Minibinder variants against a bacterial DUF5655 domain-containing protein

The target is a DUF5655 domain-containing protein from bacteria.

Target sequence: MATIEVARQKASERRVRADAAEEQGRRFIEATAVPVMQQVLSVLRVEGYAYRLSTPVGAARLVSEKHHEDFIDLAVDTTQDPVTIMTRVSHVRGQRVSTTERPLGSGADLKQLTDEHVLEFLLEALPVFVER

Starting binder sequence: SLEGLSPDEQRPVILERLKGTPEYRALKKAFAEDLKEYRKVSAAEERWERAIEEGASEEEVREAREEVERAAAVHEVPLQVFVEAWRAYLALRP

All structures and binding outcomes described here come from computation, and none has been measured.

1. With L35V, predicted affinity falls sharply. Leu35, in the binder's second helix, lies against target Pro35, Gln39 and Asp115, whereas the shorter valine reaches only Gln39. The lost reach probably matters, and new hydrogen bonds from binder Tyr38 and His75 do not make up for it. The starting binder remains the parent sequence.

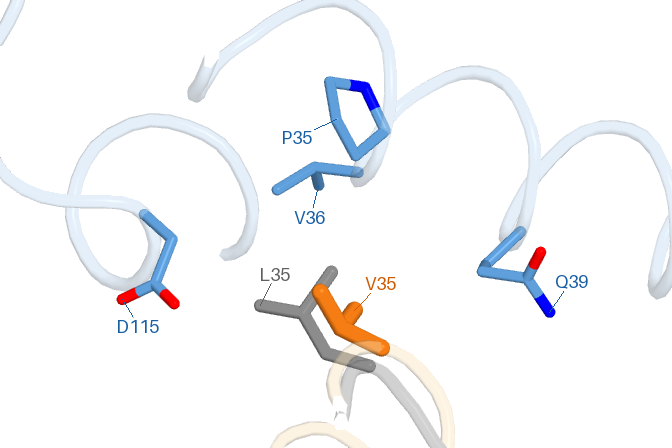
L35V, with the old side chain in gray, the new one in orange, and target Pro35, Val36, Gln39 and Asp115 in blue. The close-ups each come from a single predicted structure, whose polar contacts are dashed; the text counts only contacts that most of the models share.

2. D34Y+Y38Q ranks far lower than the parent sequence. In the parent's second helix, Asp34 hydrogen-bonds to target Gln39, and Tyr38 rests on target Pro35 and Gln38. The mutant cannot be placed reliably on the target, so its contacts are unknown and the loss cannot be divided between the mutations.

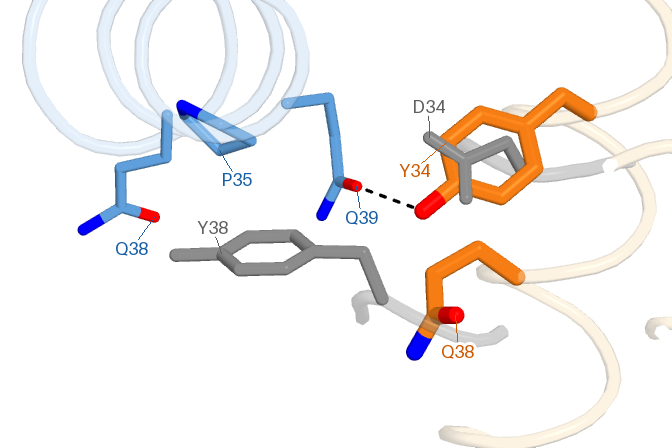
D34Y+Y38Q beside target Pro35, Gln38 and Gln39.

3. W48Y+I52L leaves predicted affinity essentially unchanged. Both positions lie farther along the binder's second helix and make no lasting contact with the target before or after mutation, which may be why they tolerate the change. The parent sequence is retained.

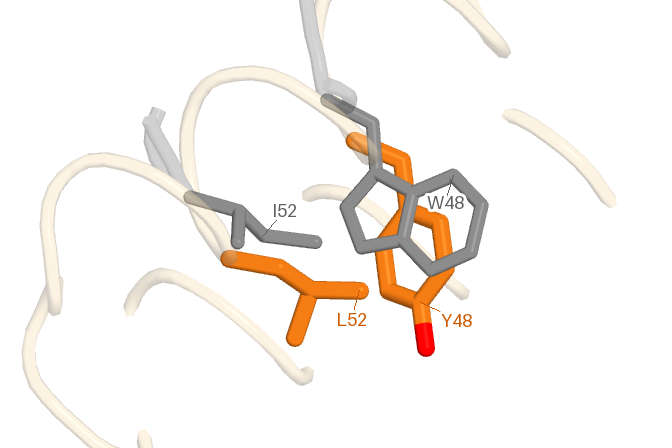
W48Y+I52L, with no target residue near enough to be drawn.

4. L35V+Y38I is computed to be strongly unfavorable. Binder Leu35 and Tyr38 both cover target Pro35 in the parent, and each gives way to a smaller, beta-branched side chain. No dependable bound structure emerges for this mutant. L35V is already very costly alone, so the effect of Y38I is unresolved.

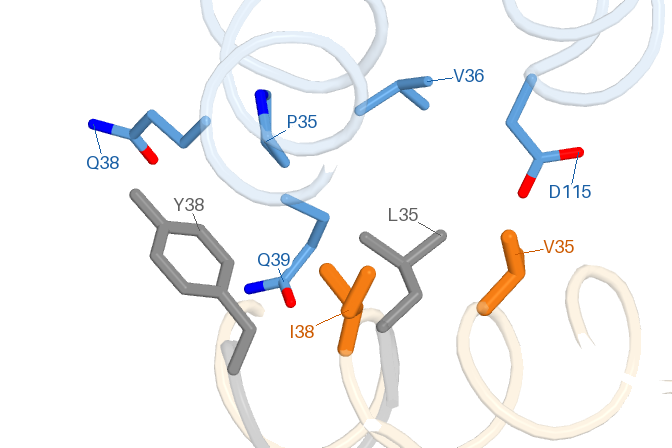
L35V+Y38I with target Pro35, Val36, Gln38, Gln39 and Asp115.

5. R87A ranks about level with the parent sequence and is not kept. Arg87, in the binder's third helix, forms a salt bridge with target Glu47, while alanine makes no steady contact. The pair seems to add little, as is common for surface charges that water can solvate equally well.

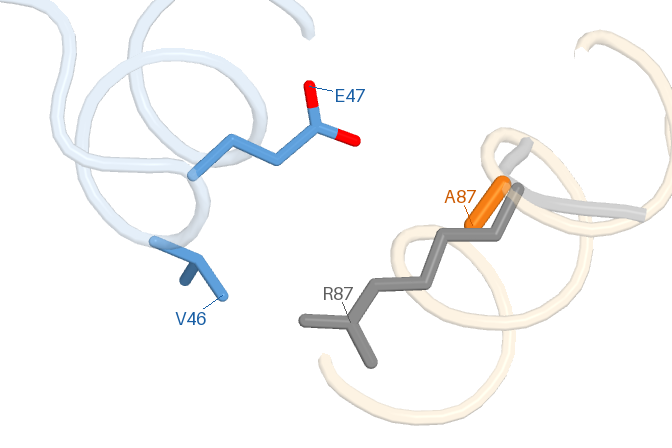
R87A near target Val46 and Glu47.

6. Predicted affinity increases with L90F, and this mutant becomes the parent sequence. Leu90, late in the binder's third helix, only grazes target Pro127, whereas phenylalanine packs against both Leu123 and Pro127. Contacts also shift elsewhere: binder Leu35 gains target Val36, and binder His75 gains a hydrogen bond to target Gln39 as binder Phe31 and Asp34 lose theirs. The benefit could come from this wider adjustment as much as from the ring itself.

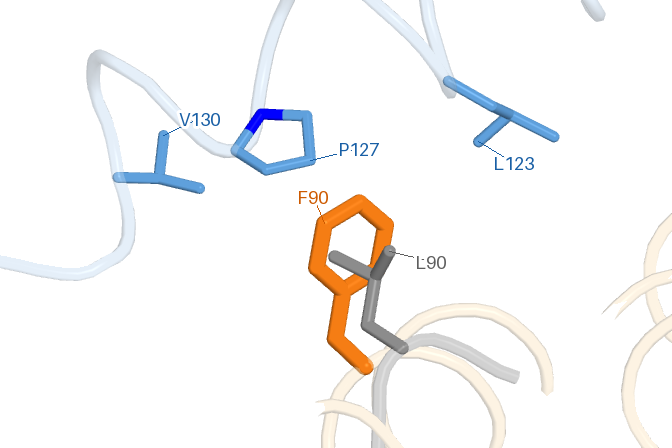
L90F beside target Leu123, Pro127 and Val130.

7. For L35M+R39I, predicted affinity decreases. Binder Met35 keeps target Pro35 but trades Val36 and Asp115 for Gln39. One turn along the helix, binder Arg39 touches target Pro35 and hydrogen-bonds to the backbone of target Ala31, and isoleucine does neither. Either mutation could account for the decline.

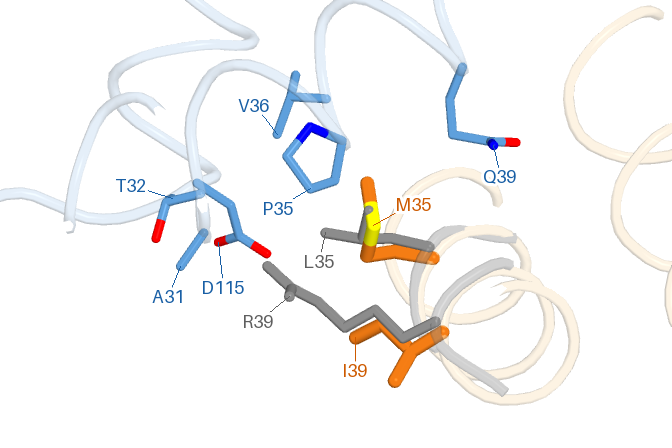
L35M+R39I with target Ala31, Thr32, Pro35, Val36, Gln39 and Asp115.

8. L35I+S42L ranks higher, and both mutations join L90F in the parent sequence. Binder Ile35 preserves leucine's contacts with target Pro35, Val36 and Asp115. In the same binder helix, Ser42 has no stable partner, but Leu42 reaches target Pro35. Binder Tyr38 also gains a hydrogen bond to target Gln38, and binder Arg39 a salt bridge to target Asp115. Fuller nonpolar cover of the proline ring is a plausible cause, although neither mutation is tested alone.

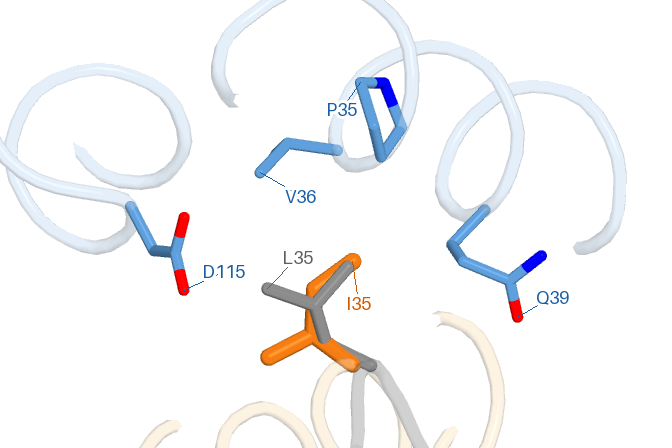
L35I among target Pro35, Val36, Gln39 and Asp115.

9. F90M is computed to be roughly neutral and is not carried forward. In the current parent, binder Phe90 sits against target Leu123 and Val130. Methionine meets target Pro127 instead, while binder Tyr89 picks up Leu123. This nonpolar patch appears to accept more than one arrangement.

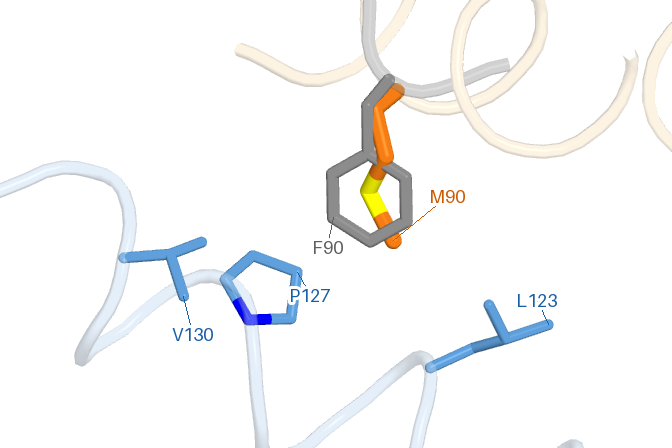
F90M with target Leu123, Pro127 and Val130.

10. Predicted affinity falls with L79S. Leu79, in the binder's third helix, only brushes target Gln39 and Ser42, and serine has no persistent contact, so the direct loss explains little. However, binder Phe31 and Ile35 both lose target Asp115, suggesting that the leucine helps seat the binder's helices on the target.

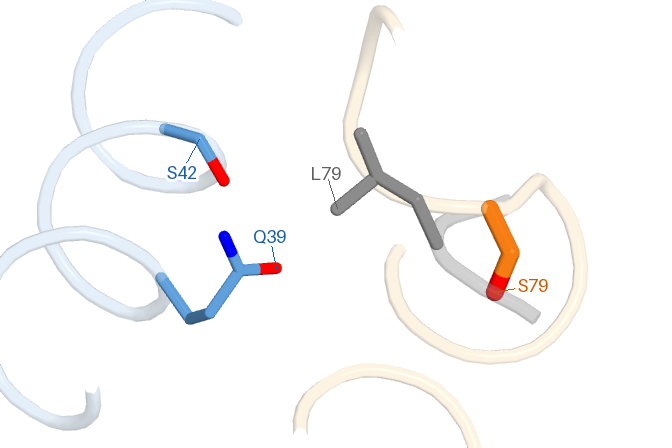
L79S near target Gln39 and Ser42.

11. I35Y+F82Y ranks much lower. Binder Tyr35 still touches target Pro35, Val36 and Asp115, but the salt bridge from binder Arg39 to Asp115 disappears. In the binder's third helix, Phe82 contacts target Gln39 and Val43, whereas Tyr82 retains only Gln39. Crowding at position 35 or a poorly accommodated hydroxyl at position 82 could be responsible.

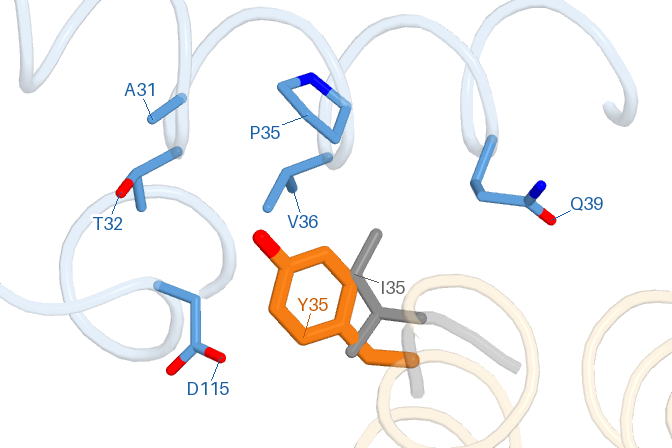
I35Y with target Ala31, Thr32, Pro35, Val36, Gln39 and Asp115.

12. D34Y brings a large decrease in predicted affinity. Binder Asp34 leans on target Gln39, and tyrosine keeps that contact and even adds a hydrogen bond, so the local contacts do not explain the result. Elsewhere, binder Phe82 loses target Gln39 and binder Ile35 loses target Asp115. The bulky ring may disturb the surrounding fit, which could also apply to mutant 2.

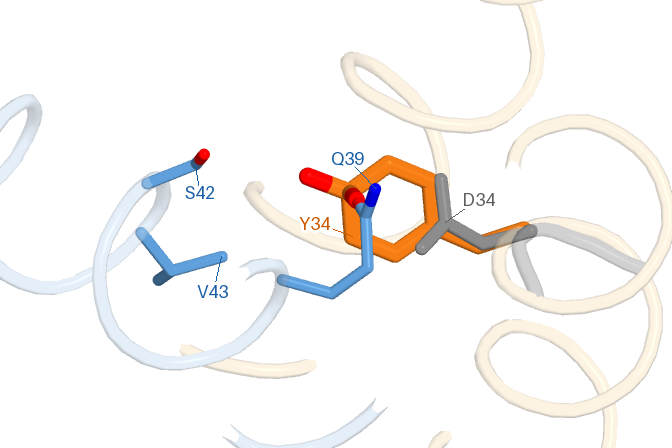
D34Y beside target Gln39, Ser42 and Val43.

13. With V83T, predicted affinity holds about steady, and the parent sequence stays. Val83, in the binder's third helix, is in marginal contact with target Val43, Val46 and Glu47. Threonine, similar in shape but more polar, settles against both target valines with no evident benefit.

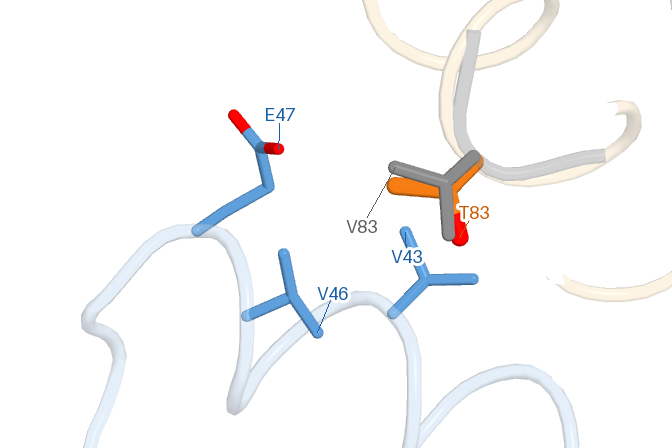
V83T facing target Val43, Val46 and Glu47.

14. Y24F+L79S is computed to be unfavorable. Removing the hydroxyl from Tyr24, in the binder's second helix, replaces a hydrogen bond to target Glu120 with simple packing. Binder Ser79 again lacks a steady contact, and binder Phe31 and Ile35 again lose target Asp115. L79S alone gives a similar decline, so there is no clear evidence that Y24F adds a cost.

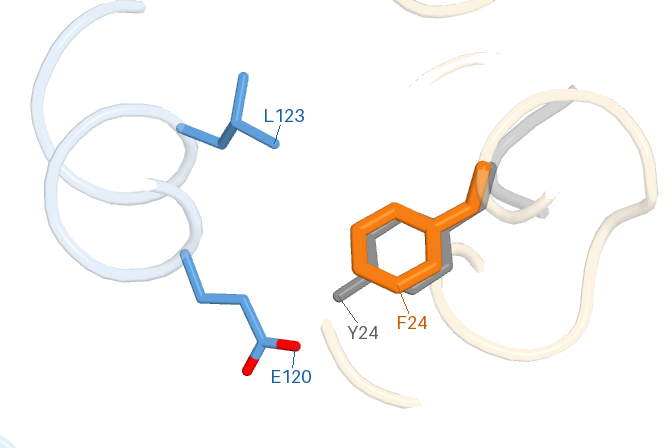
Y24F near target Glu120 and Leu123.

15. F90A+R93L makes no appreciable difference to the ranking and is not adopted. Alanine gives up the contacts of binder Phe90 with target Leu123 and Val130. In the binder's terminal loop, Leu93 stays on target Pro127 but lacks the salt bridge that Arg93 makes to target Glu131. Given the earlier gain from L90F, the contacts do not explain this tolerance, but the ring appears dispensable in this combination.

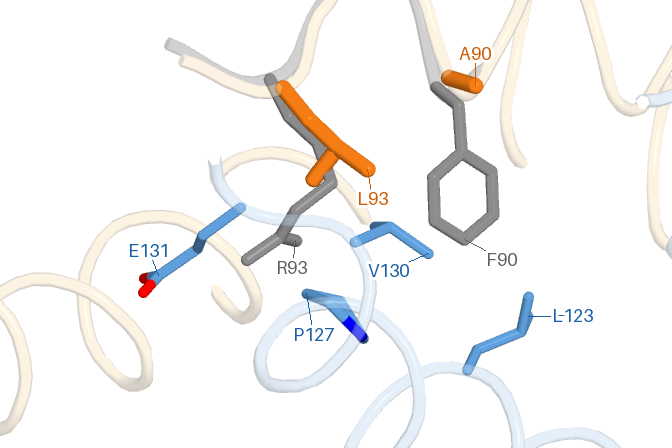
F90A+R93L with target Leu123, Pro127, Val130 and Glu131.

16. Predicted affinity falls steeply for Y38T+R93F. Binder Tyr38 spans target Pro35, Gln38 and Gln39 and hydrogen-bonds to Gln38, while threonine only skims Pro35 and Gln39. Binder Phe93 keeps target Pro127 but cannot form the salt bridge to Glu131. Since mutant 15 tolerates losing that bridge, removal of the tyrosine is the likelier cause, though it is not isolated.

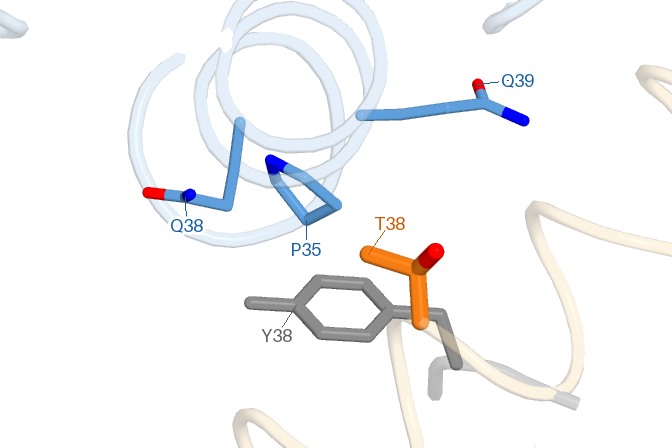
Y38T beside target Pro35, Gln38 and Gln39.

17. K19H+R39T ranks lower than the parent sequence. Lys19, in the binder's first helix, pairs with target Glu124, and binder Arg39 links the backbone of target Ala31 with target Asp115. Neither shorter replacement holds a contact, and binder Ile35 slips off target Pro35 and Asp115. Long, positive side chains probably suit these acidic partners, but the share of each mutation is unknown.

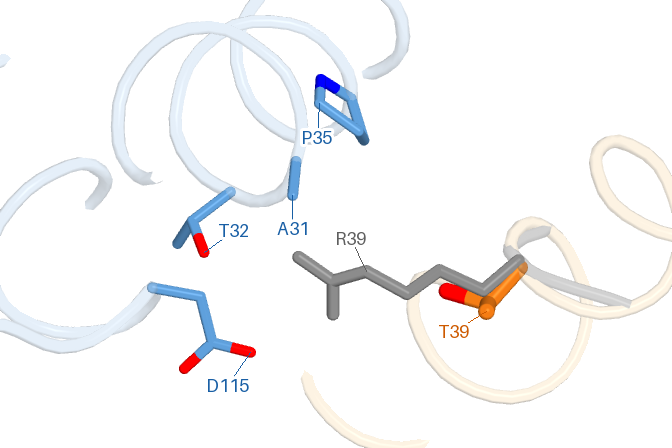
R39T with target Ala31, Thr32, Pro35 and Asp115.

18. L42A+L79I is computed to be highly unfavorable. Alanine removes the contact between binder Leu42 and target Pro35, and binder Ile79 loses leucine's light touch on target Gln39 and Ser42. The hydrogen bond from binder His75 to target Gln39 also goes. Uncovering the proline may be costly, but position 79 is sensitive too, so both mutations could contribute.

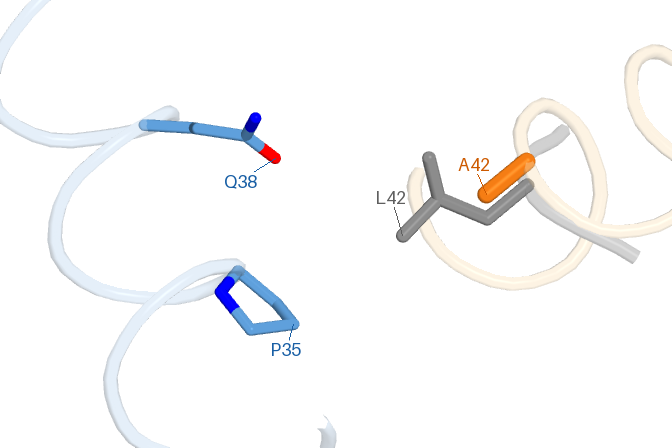
L42A near target Pro35 and Gln38.

19. R93K leaves predicted affinity about where it is, and the parent sequence stands. Binder Arg93 lies against target Pro127 and pairs with target Glu131, whereas lysine, despite its equal charge, holds neither contact. As in mutant 15, the salt bridge from this loop seems to matter little.

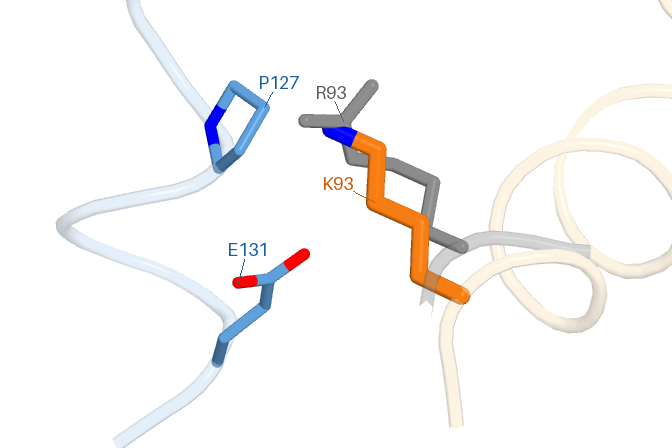
R93K beside target Pro127 and Glu131.

The best design overall is mutant 8, which carries L35I+S42L+L90F. It ranks far higher than the starting binder, and its interface is predicted with confidence.

Final binder sequence: SLEGLSPDEQRPVILERLKGTPEYRALKKAFAEDIKEYRKVLAAEERWERAIEEGASEEEVREAREEVERAAAVHEVPLQVFVEAWRAYFALRP

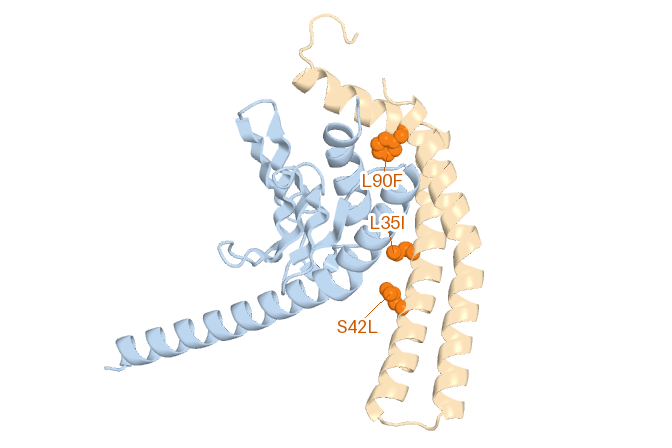
The final complex, with the target in pale blue, the binder in pale orange and the side chains that differ from the start as orange spheres.

The predictions favor a binder whose second helix closely covers the target around Pro35, Gln39 and Asp115. The preferred binder residues are a medium-sized aliphatic isoleucine at 35, a tyrosine at 38 that both packs and hydrogen-bonds, a nonpolar leucine at 42, and an arginine at 39 long enough to reach target Ala31 and Asp115. Much of this evidence comes from paired mutations. Single mutations favor the compact Asp34 over tyrosine and the hydrophobic Leu79 over serine.

In the final model, binder Phe31, Phe82 and Trp86 supply aromatic packing against a nonpolar target surface that includes Val36, Val43, Leu119 and Leu123, although none is mutated alone. Phenylalanine is favored over leucine at binder position 90, but later mutants do about as well without it. The salt bridges from binder Arg87 and Arg93 appear optional, and binder positions 48, 52 and 83 accept conservative changes.

The predictions argue against valine at binder position 35, a bulky ring at 34 and a small polar residue at 79. They also disfavor the combinations that shorten binder residues 38, 39 or 42, or that put tyrosine at both 35 and 82.